# Mutations at a nanobody interface with a DUF6455 protein

The target was a DUF6455 domain-containing protein from Rhodobacterales, and the sequence used may represent one domain of it. Its modeled binding site was largely helical, with adjoining loops. The binder was a 122-residue nanobody. All structures and binding effects described here were computed, not measured.

Target sequence: MLGLSRLEKHAELVERMAETLGVDLTEEQMTARMTPEDLHETVLRCTTCLEEGACQQFLTLNHDRGADTAPGFCRNKALLEAMRPTDSEA

Starting nanobody: AVQLQASGGGFVQPGGSLRLSCAASGFGSSTLGMNWFRQAPGKEREFVSEIFLSIGNTYYADSVKGRFTISRDNSKNTVYLQMNSLRAEDTATYYCAKLVPDDTGLDVYLYWGQGTQVTVSS

Modelled complex:
């Protein structure tokens, strides 16, 4: 077999995007805020993304400082951003 | 075998509505989800909406959330996109695509249909 499957590649991209946004997916899964089915659908959404190259550029550019928002093309933008605390929760 | 075909496009005034449909039929395919994408001239194709067919979970791009609704008719193997409160920026060719597993069931691919033109102009 040559290269990673689409599912393996996109699972990695989902994890890296979450990390860049300050979302701990392992914690979300451990607290049951994200079920295994939720994660599976999250990865499936990512596999339909047309912007893998721009995604990798975004992740590289924001590796050190992170980011407050996902790129507009990200299929998981709304989901991942909702997992971040809001300013109104003070 | 019948091809994946998006239809229902047309001319509409700003604030108007259109309903797109996408019929998907063919041999032996198990469909995990259906997606709508759109592409304006000179721009990249972008995500619009998605429905996962087993549970019926739906997802929308921020730019269309609250205005567009994706739905399905299981008896006809058809997915619809109801587009309300249309704006000039919604002008594009709209494509449907189905998300299908490969023959092992361990990986997935998109299968694209032909597009339908939506033009929003006064």
């Amino acid at each position: 077999m040559l290269g990673l499957s689409r599912l393996e590649k996109h699972a990695e991209l989902v994890e890296r995007m979450a990390e860049t946004l300050g979302v701990d997916l392992t914690e979300e899964q451990m607290t049951a805020r994200m079920t295994p089915e939720d994660l599976h659908e999250t990865v499936l959404r990512c596999t339909t993304c047309l912007e893998e190259g721009a995604c990798q550029q975004f992740l590289t550019l924001n590796h050190d400082r992170g980011a407050d928002t996902a790129p507009g093309f990200c299929r998981n933008k709304a989901l991942l951003e909702a997992m971040r605390p809001t300013d109104s929760e003070a | 075998a019948v091809q994946l075909q998006a239809s229902g496009g047309g001319f509409v005034q700003p604030g108007g509505s259109l309903r797109l449909s996408c019929a998907a039929s063919g041999f032996g395919s198990s469909t995990l989800g259906m997606n709508w994408f759109r592409q304006a001239p000179g721009k990249e194709r972008e995500f619009v909406s998605e429905i996962f067919l087993s549970i019926g979970n739906t997802y929308y791009a921020d730019s269309v959330k609250g205005r567009f609704t994706i739905s399905r008719d299981n008896s006809k193997n058809t997915v619809y996109l109801q587009m309300n409160s249309l704006r000039a920026e919604d002008t594009a060719t709209y494509y449907c695509a189905k998300l299908v597993p490969d023959d092992t069931g361990l990986d997935v691919y998109l299968y694209w249909g032909q597009g339908t033109q939506v033009t929003v102009s006064s």

On the target, the site comprised helical residues Arg6, Leu7, Glu41, Leu44, Arg45, Thr47 and Thr48, and loop residues Ser5, Leu50, Glu51 and Arg75. Numbering is sequential along each chain and follows no antibody scheme. Each variant was built from and compared with the current lead, the best design up to that point.

## Trial 1

The binder's CDR3 received D107I and L110V, and predicted affinity worsened sharply. In the lead, Asp107 had rested against target Ser5 and Arg6 and hydrogen-bonded to the backbone of Arg6 and Leu7, while binder Leu110 lay against target Thr48. An isoleucine side chain cannot form such bonds, and valine has less reach than leucine. The variant could not be placed reliably, and either mutation may have been responsible.

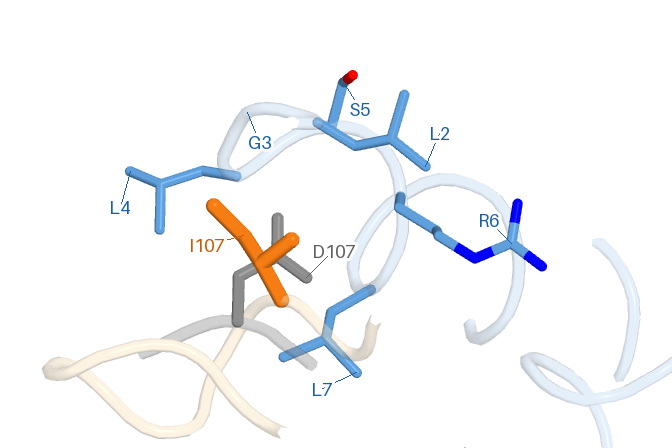
D107I beside target residues Leu2 through Leu7, with the old side chain in gray, the new one in orange and the target's residues in blue. These views use one predicted model apiece and draw its polar contacts as dashes; some don't hold up in repeat predictions, and the text doesn't count them.

## Trial 2

With F52I in CDR2 and L110Y in CDR3, computed affinity was greatly lowered relative to the current lead. Binder Phe52 had covered target Glu41, Leu44 and Arg45, and binder Leu110 had met target Thr48. One mutation removed a broad aromatic face, and the other added a bulky ring with a polar tip. No dependable binding geometry emerged, and their effects could not be separated.

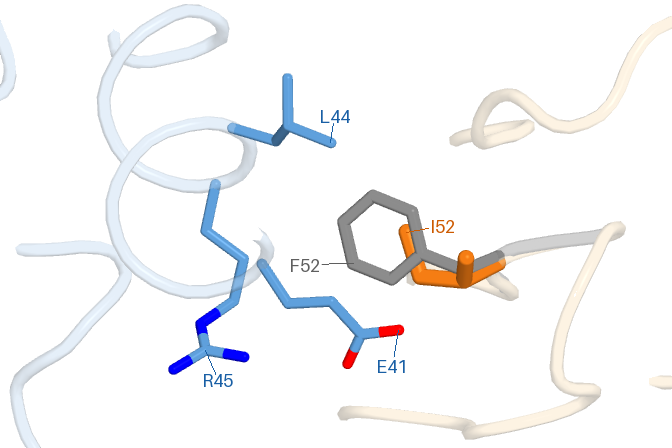
F52I, overlaid on the lead's pose, with target Glu41, Leu44 and Arg45.

## Trial 3

Modeling suggested that V108F in CDR3 greatly loosened binding. Val108 had nestled among target Leu7, Leu44 and Thr47, with its backbone hydrogen-bonded to target Arg6. The variant's placement was uncertain, but a phenyl ring was probably too large for a space that accommodated compact valine.

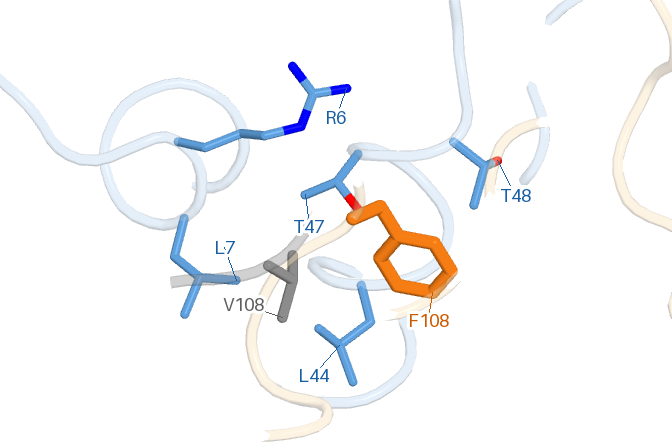
V108F among target Arg6, Leu7, Leu44, Thr47 and Thr48.

## Trial 4

Y59F in CDR2 was paired with D107T in CDR3, and expected affinity became far worse. Binder Tyr59 had hydrogen-bonded to target Glu41 and Arg45 while leaning on the latter. Phenylalanine kept the ring but lacked the hydroxyl, and threonine removed the carboxylate that had faced the backbone of target Arg6 and Leu7. Either polar loss could have mattered, although no credible complex was obtained to show which.

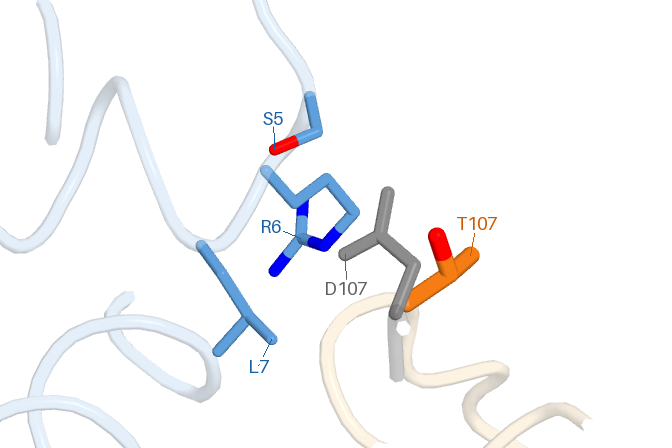
D107T, superimposed on the lead's pose, with target Ser5, Arg6 and Leu7.

## Trial 5

Y109D in CDR3 raised predicted affinity, and this variant became the current lead. Tyr109 had only grazed target Arg6, and Asp109 made no persistent target contact. The neighboring binder residue Val108 gained packing against target Arg6, but lost its backbone hydrogen bond to that residue and its contact with target Leu44. A negative charge near the arginine may have helped, though the contacts alone did not explain the gain.

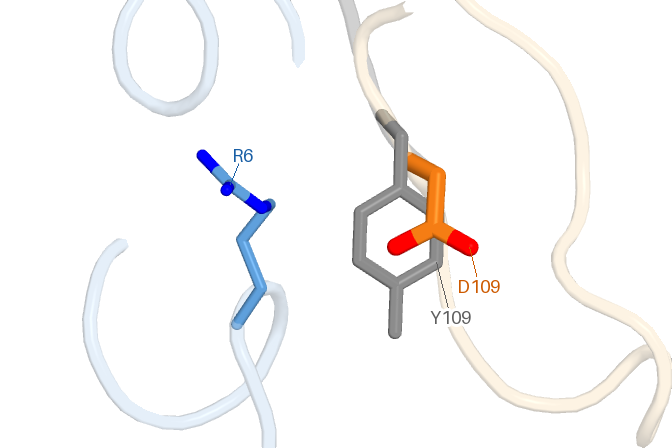
Y109D shown with target Arg6.

## Trial 6

Modeling indicated that I55G in CDR2 with D107E in CDR3 made binding much looser. Binder Ile55 had held no lasting target contact, whereas Asp107 had engaged the backbone of target Arg6 and Leu7. Glutamate preserved the charge but may have carried it too far, and glycine may have made CDR2 more flexible. Without a reliable structure, neither explanation could be singled out.

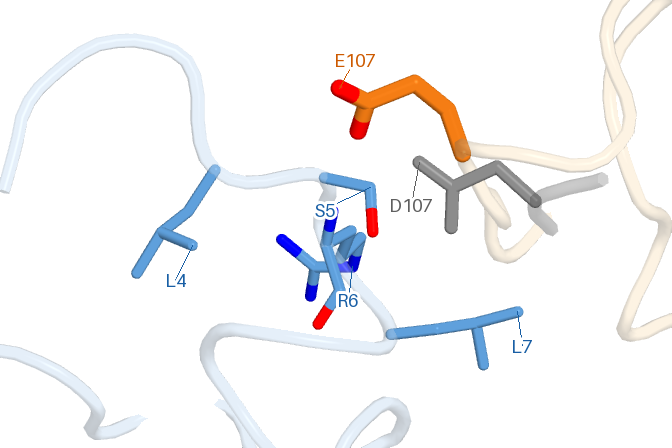
D107E alongside target Leu4, Ser5, Arg6 and Leu7.

## Trial 7

N35Y in CDR1 and L106M in CDR3 were introduced together, and computed affinity fell steeply. Binder Asn35 had hydrogen-bonded to target Arg75, while Leu106 had only brushed target Leu7. Replacing a small amide with a large ring could have crowded the arginine. However, the variant had no well-defined docking position, and a contribution from methionine was not excluded.

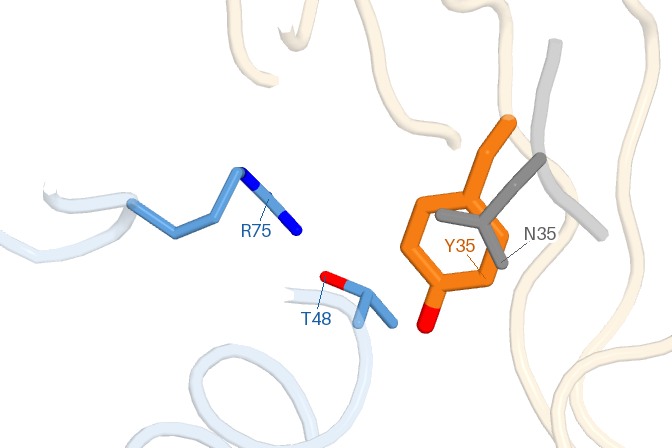
N35Y with target Thr48 and Arg75.

## Trial 8

G33A in CDR1 combined with I55S in CDR2 raised expected affinity over the current lead, and both were carried forward. Unlike the isoleucine it replaced, Ser55 engaged the target, forming a hydrogen bond to Glu41. Binder position 33 made no regular contact before or after. Elsewhere, binder Glu50 gained a hydrogen bond to target Thr48, and a close approach between the like charges of binder Glu44 and target Glu51 disappeared. A small hydroxyl group plausibly suited the acidic Glu41, but alanine might also have helped by steadying CDR1.

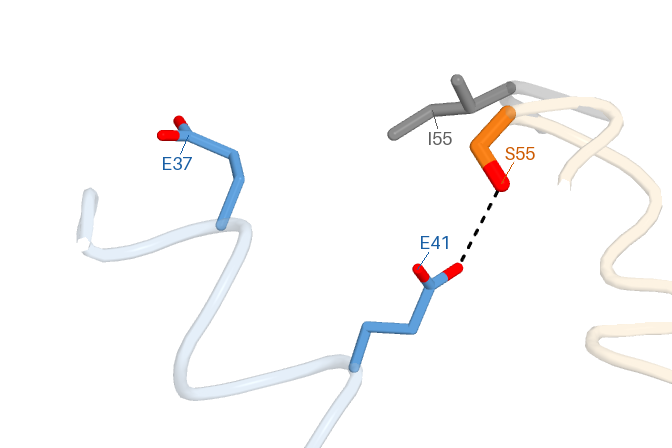
I55S near target Glu37 and Glu41.

## Trial 9

The modeled complex suggested that L32Y in CDR1 with D107Y in CDR3 greatly weakened binding. Tyr32 kept the leucine's contact with target Leu44 and also reached target His40. Tyr107 still touched target Ser5 but lost the aspartate's packing against Arg6 and its hydrogen bonds to the Arg6 and Leu7 backbone.

Binder Glu50 also lost a salt bridge to target Arg45, and binder Leu110 and Trp112 parted from target Thr48 and Leu50, respectively. The added bulk may therefore have shifted the wider interface.

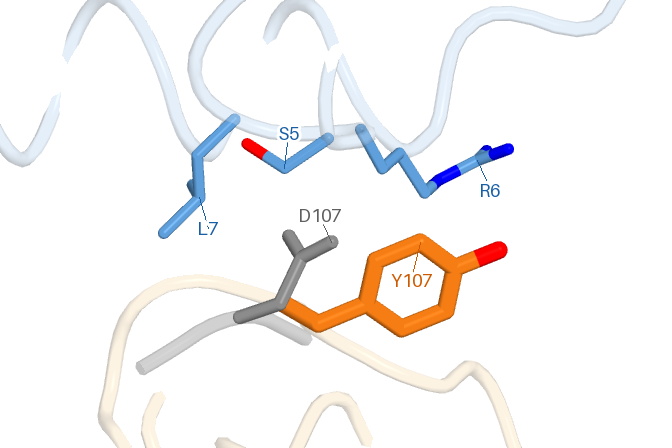
D107Y next to target Ser5, Arg6 and Leu7.

## Trial 10

F52I in CDR2 was combined with T104G in CDR3. Predicted affinity improved, and the variant became the current lead. Ile52 retained the phenylalanine's packing against target Glu41 and Arg45 but no longer reached Leu44. Neither threonine nor glycine at binder position 104 touched the target consistently, so the contacts left the gain unexplained. The result made L110Y the likelier cause of the decline in trial 2, although the surrounding sequence had changed since then.

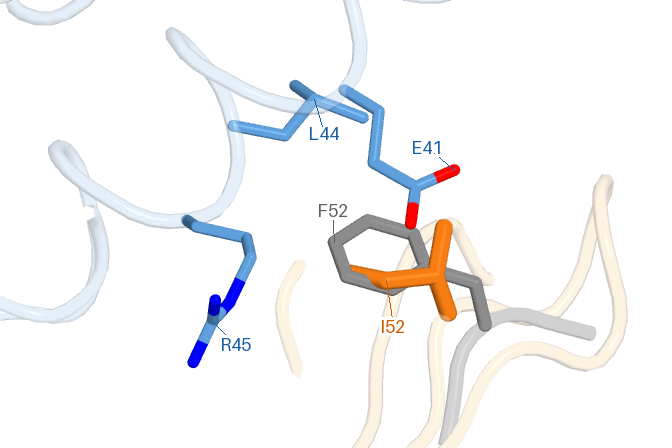
F52I with target Glu41, Leu44 and Arg45.

## Trial 11

On its own, D107I in CDR3 lowered computed affinity far below that of the current lead. Asp107 had touched target Ser5 and hydrogen-bonded to the backbone of Arg6 and Leu7, whereas Ile107 maintained no target contact. Also lost were the bond from binder Asn35 to target Arg75, the salt bridge from binder Glu50 to target Arg45, and binder Val108's packing against target Arg6.

Backbone NH groups at the start of a helix often lack partners and suit a short carboxylate. Such a role for Asp107 would also fit the results for variants carrying threonine, glutamate or tyrosine there.

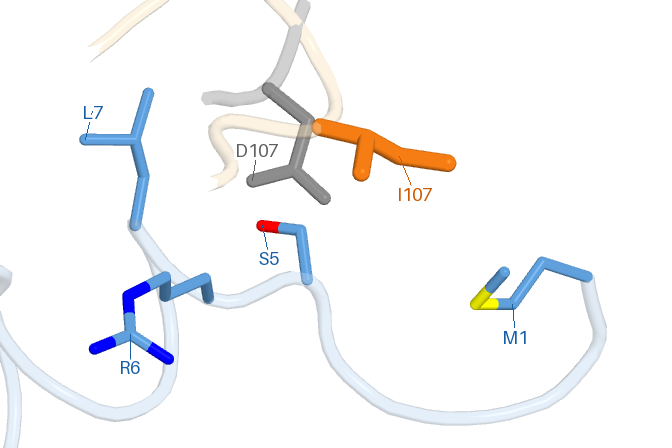
D107I with target Met1, Ser5, Arg6 and Leu7.

## Trial 12

N57L in CDR2 with L106I in CDR3 was predicted to loosen binding severely. Binder Asn57 had both rested against target Glu41 and hydrogen-bonded to it, while Leu106 had made only glancing contact with target Leu7. Leucine is close to asparagine in size but offers a carboxylate no side-chain donor. That was a plausible cause, although the mutations were not separated and the complex was poorly defined.

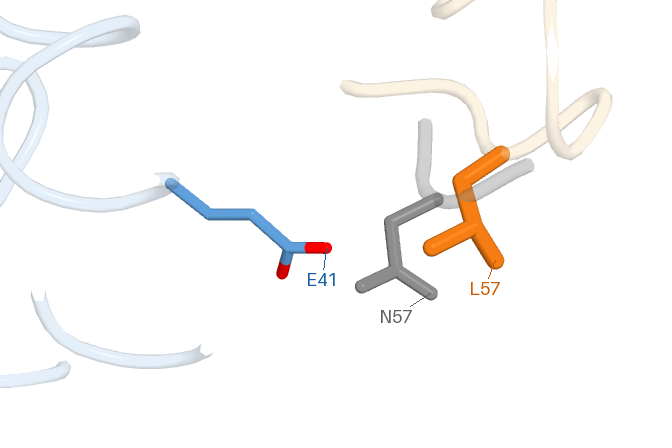
N57L beside target Glu41.

## Trial 13

V108F was introduced into CDR3 of the current lead, and expected affinity worsened greatly. Val108 had contacted target Arg6, Leu7 and Thr47, of which Phe108 kept only Leu7. Binder Leu32 and Leu99 lost target Leu44, and binder Asn35 lost target Thr48, although binder Tyr59 gained packing against target Glu41. Together with trial 3, this suggested that the ring pushed neighboring surfaces apart.

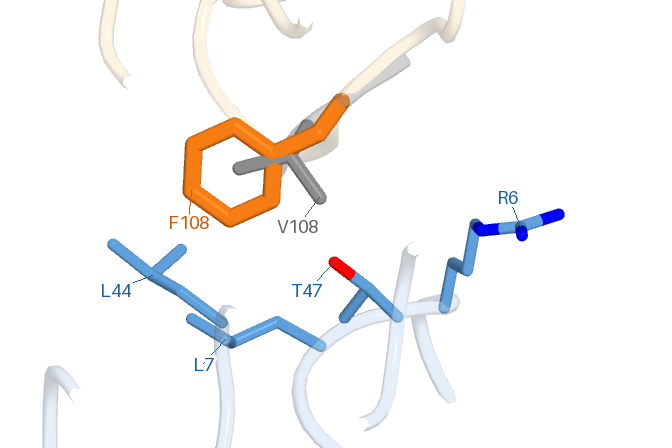
V108F with target Arg6, Leu7, Leu44 and Thr47.

## Trial 14

With E50K and N57Q, both in CDR2, predicted affinity was much lower than the current lead's. Binder Glu50 had formed salt bridges with target Arg45 and Arg75 and a hydrogen bond with Thr48. Lysine would put a positive charge between those arginines, while glutamine would lengthen the side chain that had bonded to target Glu41. Repulsion was a reasonable inference, but the variant yielded no trustworthy arrangement and neither mutation was tested alone.

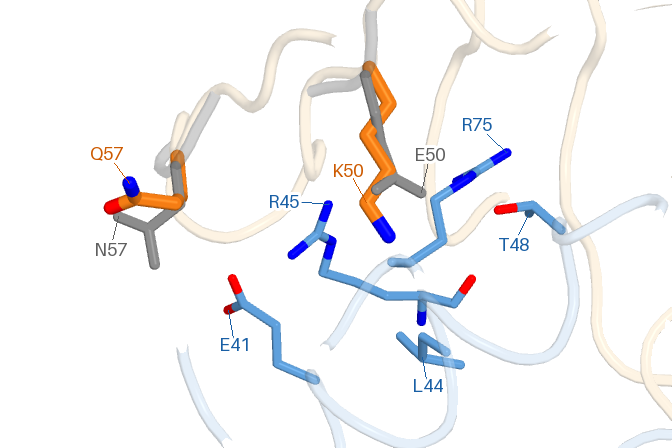
E50K and N57Q, overlaid on the lead's pose, with target Glu41, Leu44, Arg45, Thr48 and Arg75.

## Trial 15

The modeled complex indicated that Y59P in CDR2 loosened binding by a wide margin. Pro59 still lay against target Arg45 but lacked the tyrosine's hydrogen bond to target Glu41. Binder Asn35 lost its bond to target Arg75, and binder Glu50 lost its links to target Arg45 and Thr48. Beyond removing the hydroxyl, proline may have distorted the backbone supporting this polar network.

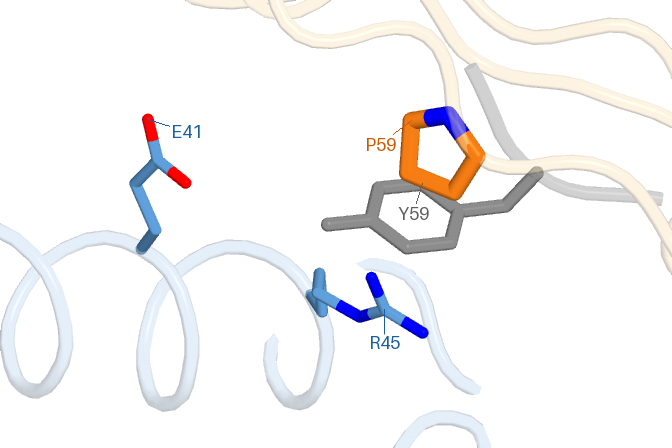
Y59P near target Glu41 and Arg45.

## Trial 16

CDR3 received D109P, and computed affinity dropped sharply. Asp109 had only skimmed target Arg6 in the current lead, and Pro109 had no stable target contact. Nearby, binder Asp107 lost its packing against target Ser5 and its bond to the Leu7 backbone, and binder Asn35 lost its bond to target Arg75.

New packing between binder Tyr59 and target Glu41, and a restored backbone bond from binder Val108 to target Arg6, did not compensate. Proline probably reshaped the loop that positioned Asp107, in addition to removing a potentially useful charge.

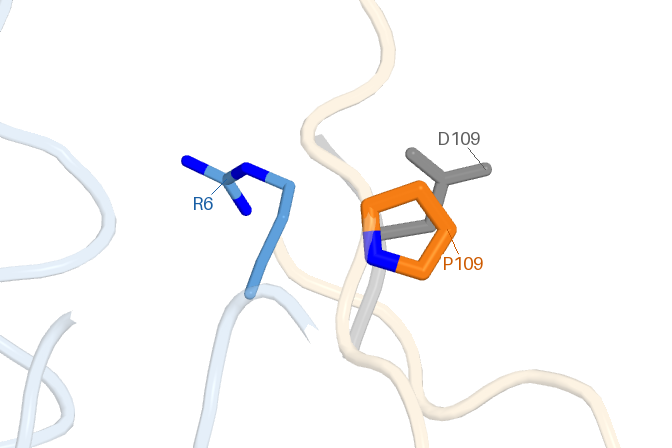
D109P shown with target Arg6.

## Trial 17

Relative to the current lead, Y59D in CDR2 greatly lowered expected affinity. Asp59 formed a salt bridge with target Arg75 but gave up the tyrosine's hydrogen bond to target Glu41 and its packing against target Arg45. Binder Asn35 also lost its bond to Arg75. The new charge pair apparently could not replace the combination of ring and hydroxyl.

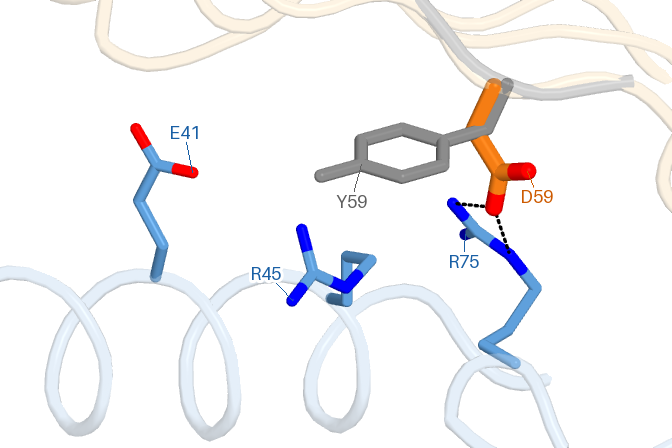
Y59D among target Glu41, Arg45 and Arg75.

## Trial 18

Modeling suggested that L110D in CDR3 made binding far weaker. Leu110 had provided a nonpolar surface against target Thr48. Aspartate is shorter and costly to remove from water, so it was probably ill suited to that role. The variant's position was too uncertain to assign new contacts.

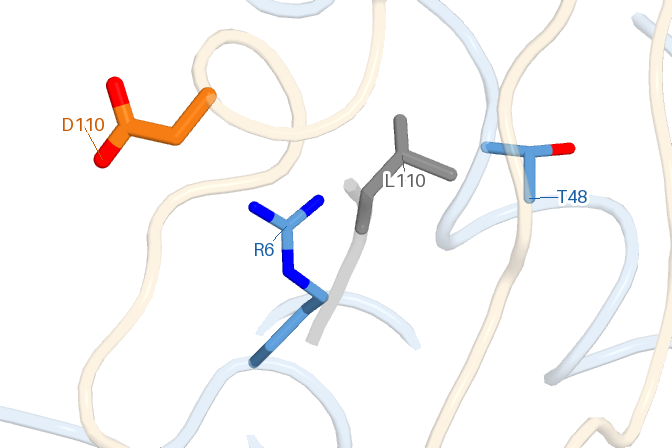
L110D, superimposed on the lead's pose, with target Arg6 and Thr48.

## Trial 19

N57P was introduced into CDR2, and predicted affinity worsened severely. Asn57 had packed against and hydrogen-bonded to target Glu41, whereas Pro57 made no sustained target contact. Binder Ile52 and Tyr59 also lost hold of Glu41. Target Arg45 gained a hydrogen bond from Tyr59 but lost its salt bridge to binder Glu50. The missing donor and constrained backbone likely unsettled much of CDR2.

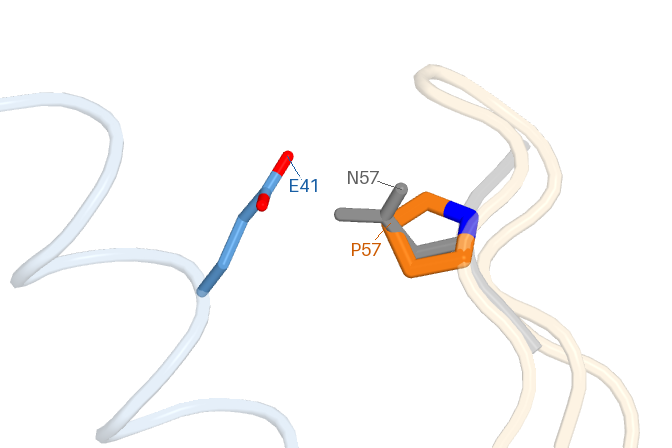
N57P beside target Glu41.

## Final design and interface preferences

The best design was the lead from trial 10, carrying G33A, F52I, I55S, T104G and Y109D. Its predicted binding was far better than the starting nanobody's, and its interface was modeled with confidence, although binder Glu44 again lay near the like-charged target Glu51.

Final nanobody: AVQLQASGGGFVQPGGSLRLSCAASGFGSSTLAMNWFRQAPGKEREFVSEIILSSGNTYYADSVKGRFTISRDNSKNTVYLQMNSLRAEDTATYYCAKLVPDDGGLDVDLYWGQGTQVTVSS

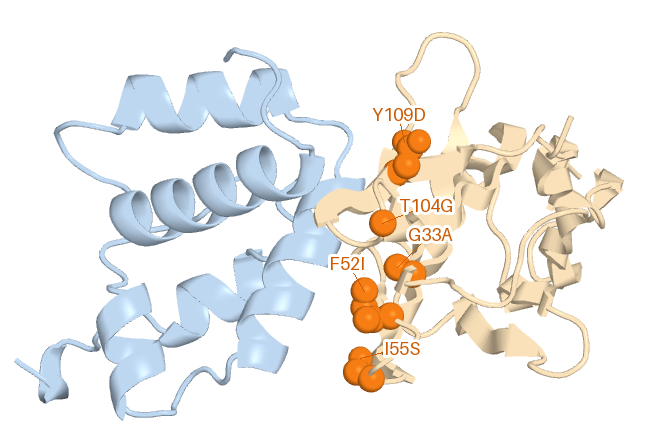
The whole final complex, with the target in pale blue, the binder in pale orange and side chains that differ from the start as orange spheres.

In CDR3, the predictions favored aspartate at 107 to accept hydrogen bonds from the backbone of target Arg6 and Leu7, compact valine at 108 against target Leu7 and Thr47, and nonpolar leucine at 110 against target Thr48. Aspartate was preferred to tyrosine or proline at 109, despite little direct contact.

Around target Glu41, they favored hydrogen-bond donors, supplied by binder Ser55, Asn57 and Tyr59, with Ile52 packed alongside. Binder Glu50 complemented target Arg45 and Arg75, and the small amide of binder Asn35 also engaged Arg75. Support for binder positions 33, 35, 50, 52, 55 and 104 came only from paired mutations. Hydrophobic contacts completed the modeled interface: binder Leu32 and Leu99 met target Leu44, while the binder's framework Phe37, Arg45 and Trp112 packed against target Leu50. None of these was tested individually.

The predictions disfavored a hydrophobic replacement at binder position 107, a large ring at 108, aspartate at 59 or 110, and proline at 57, 59 or 109. Less directly, they argued against a positive charge at 50 and added bulk at 35 or 110.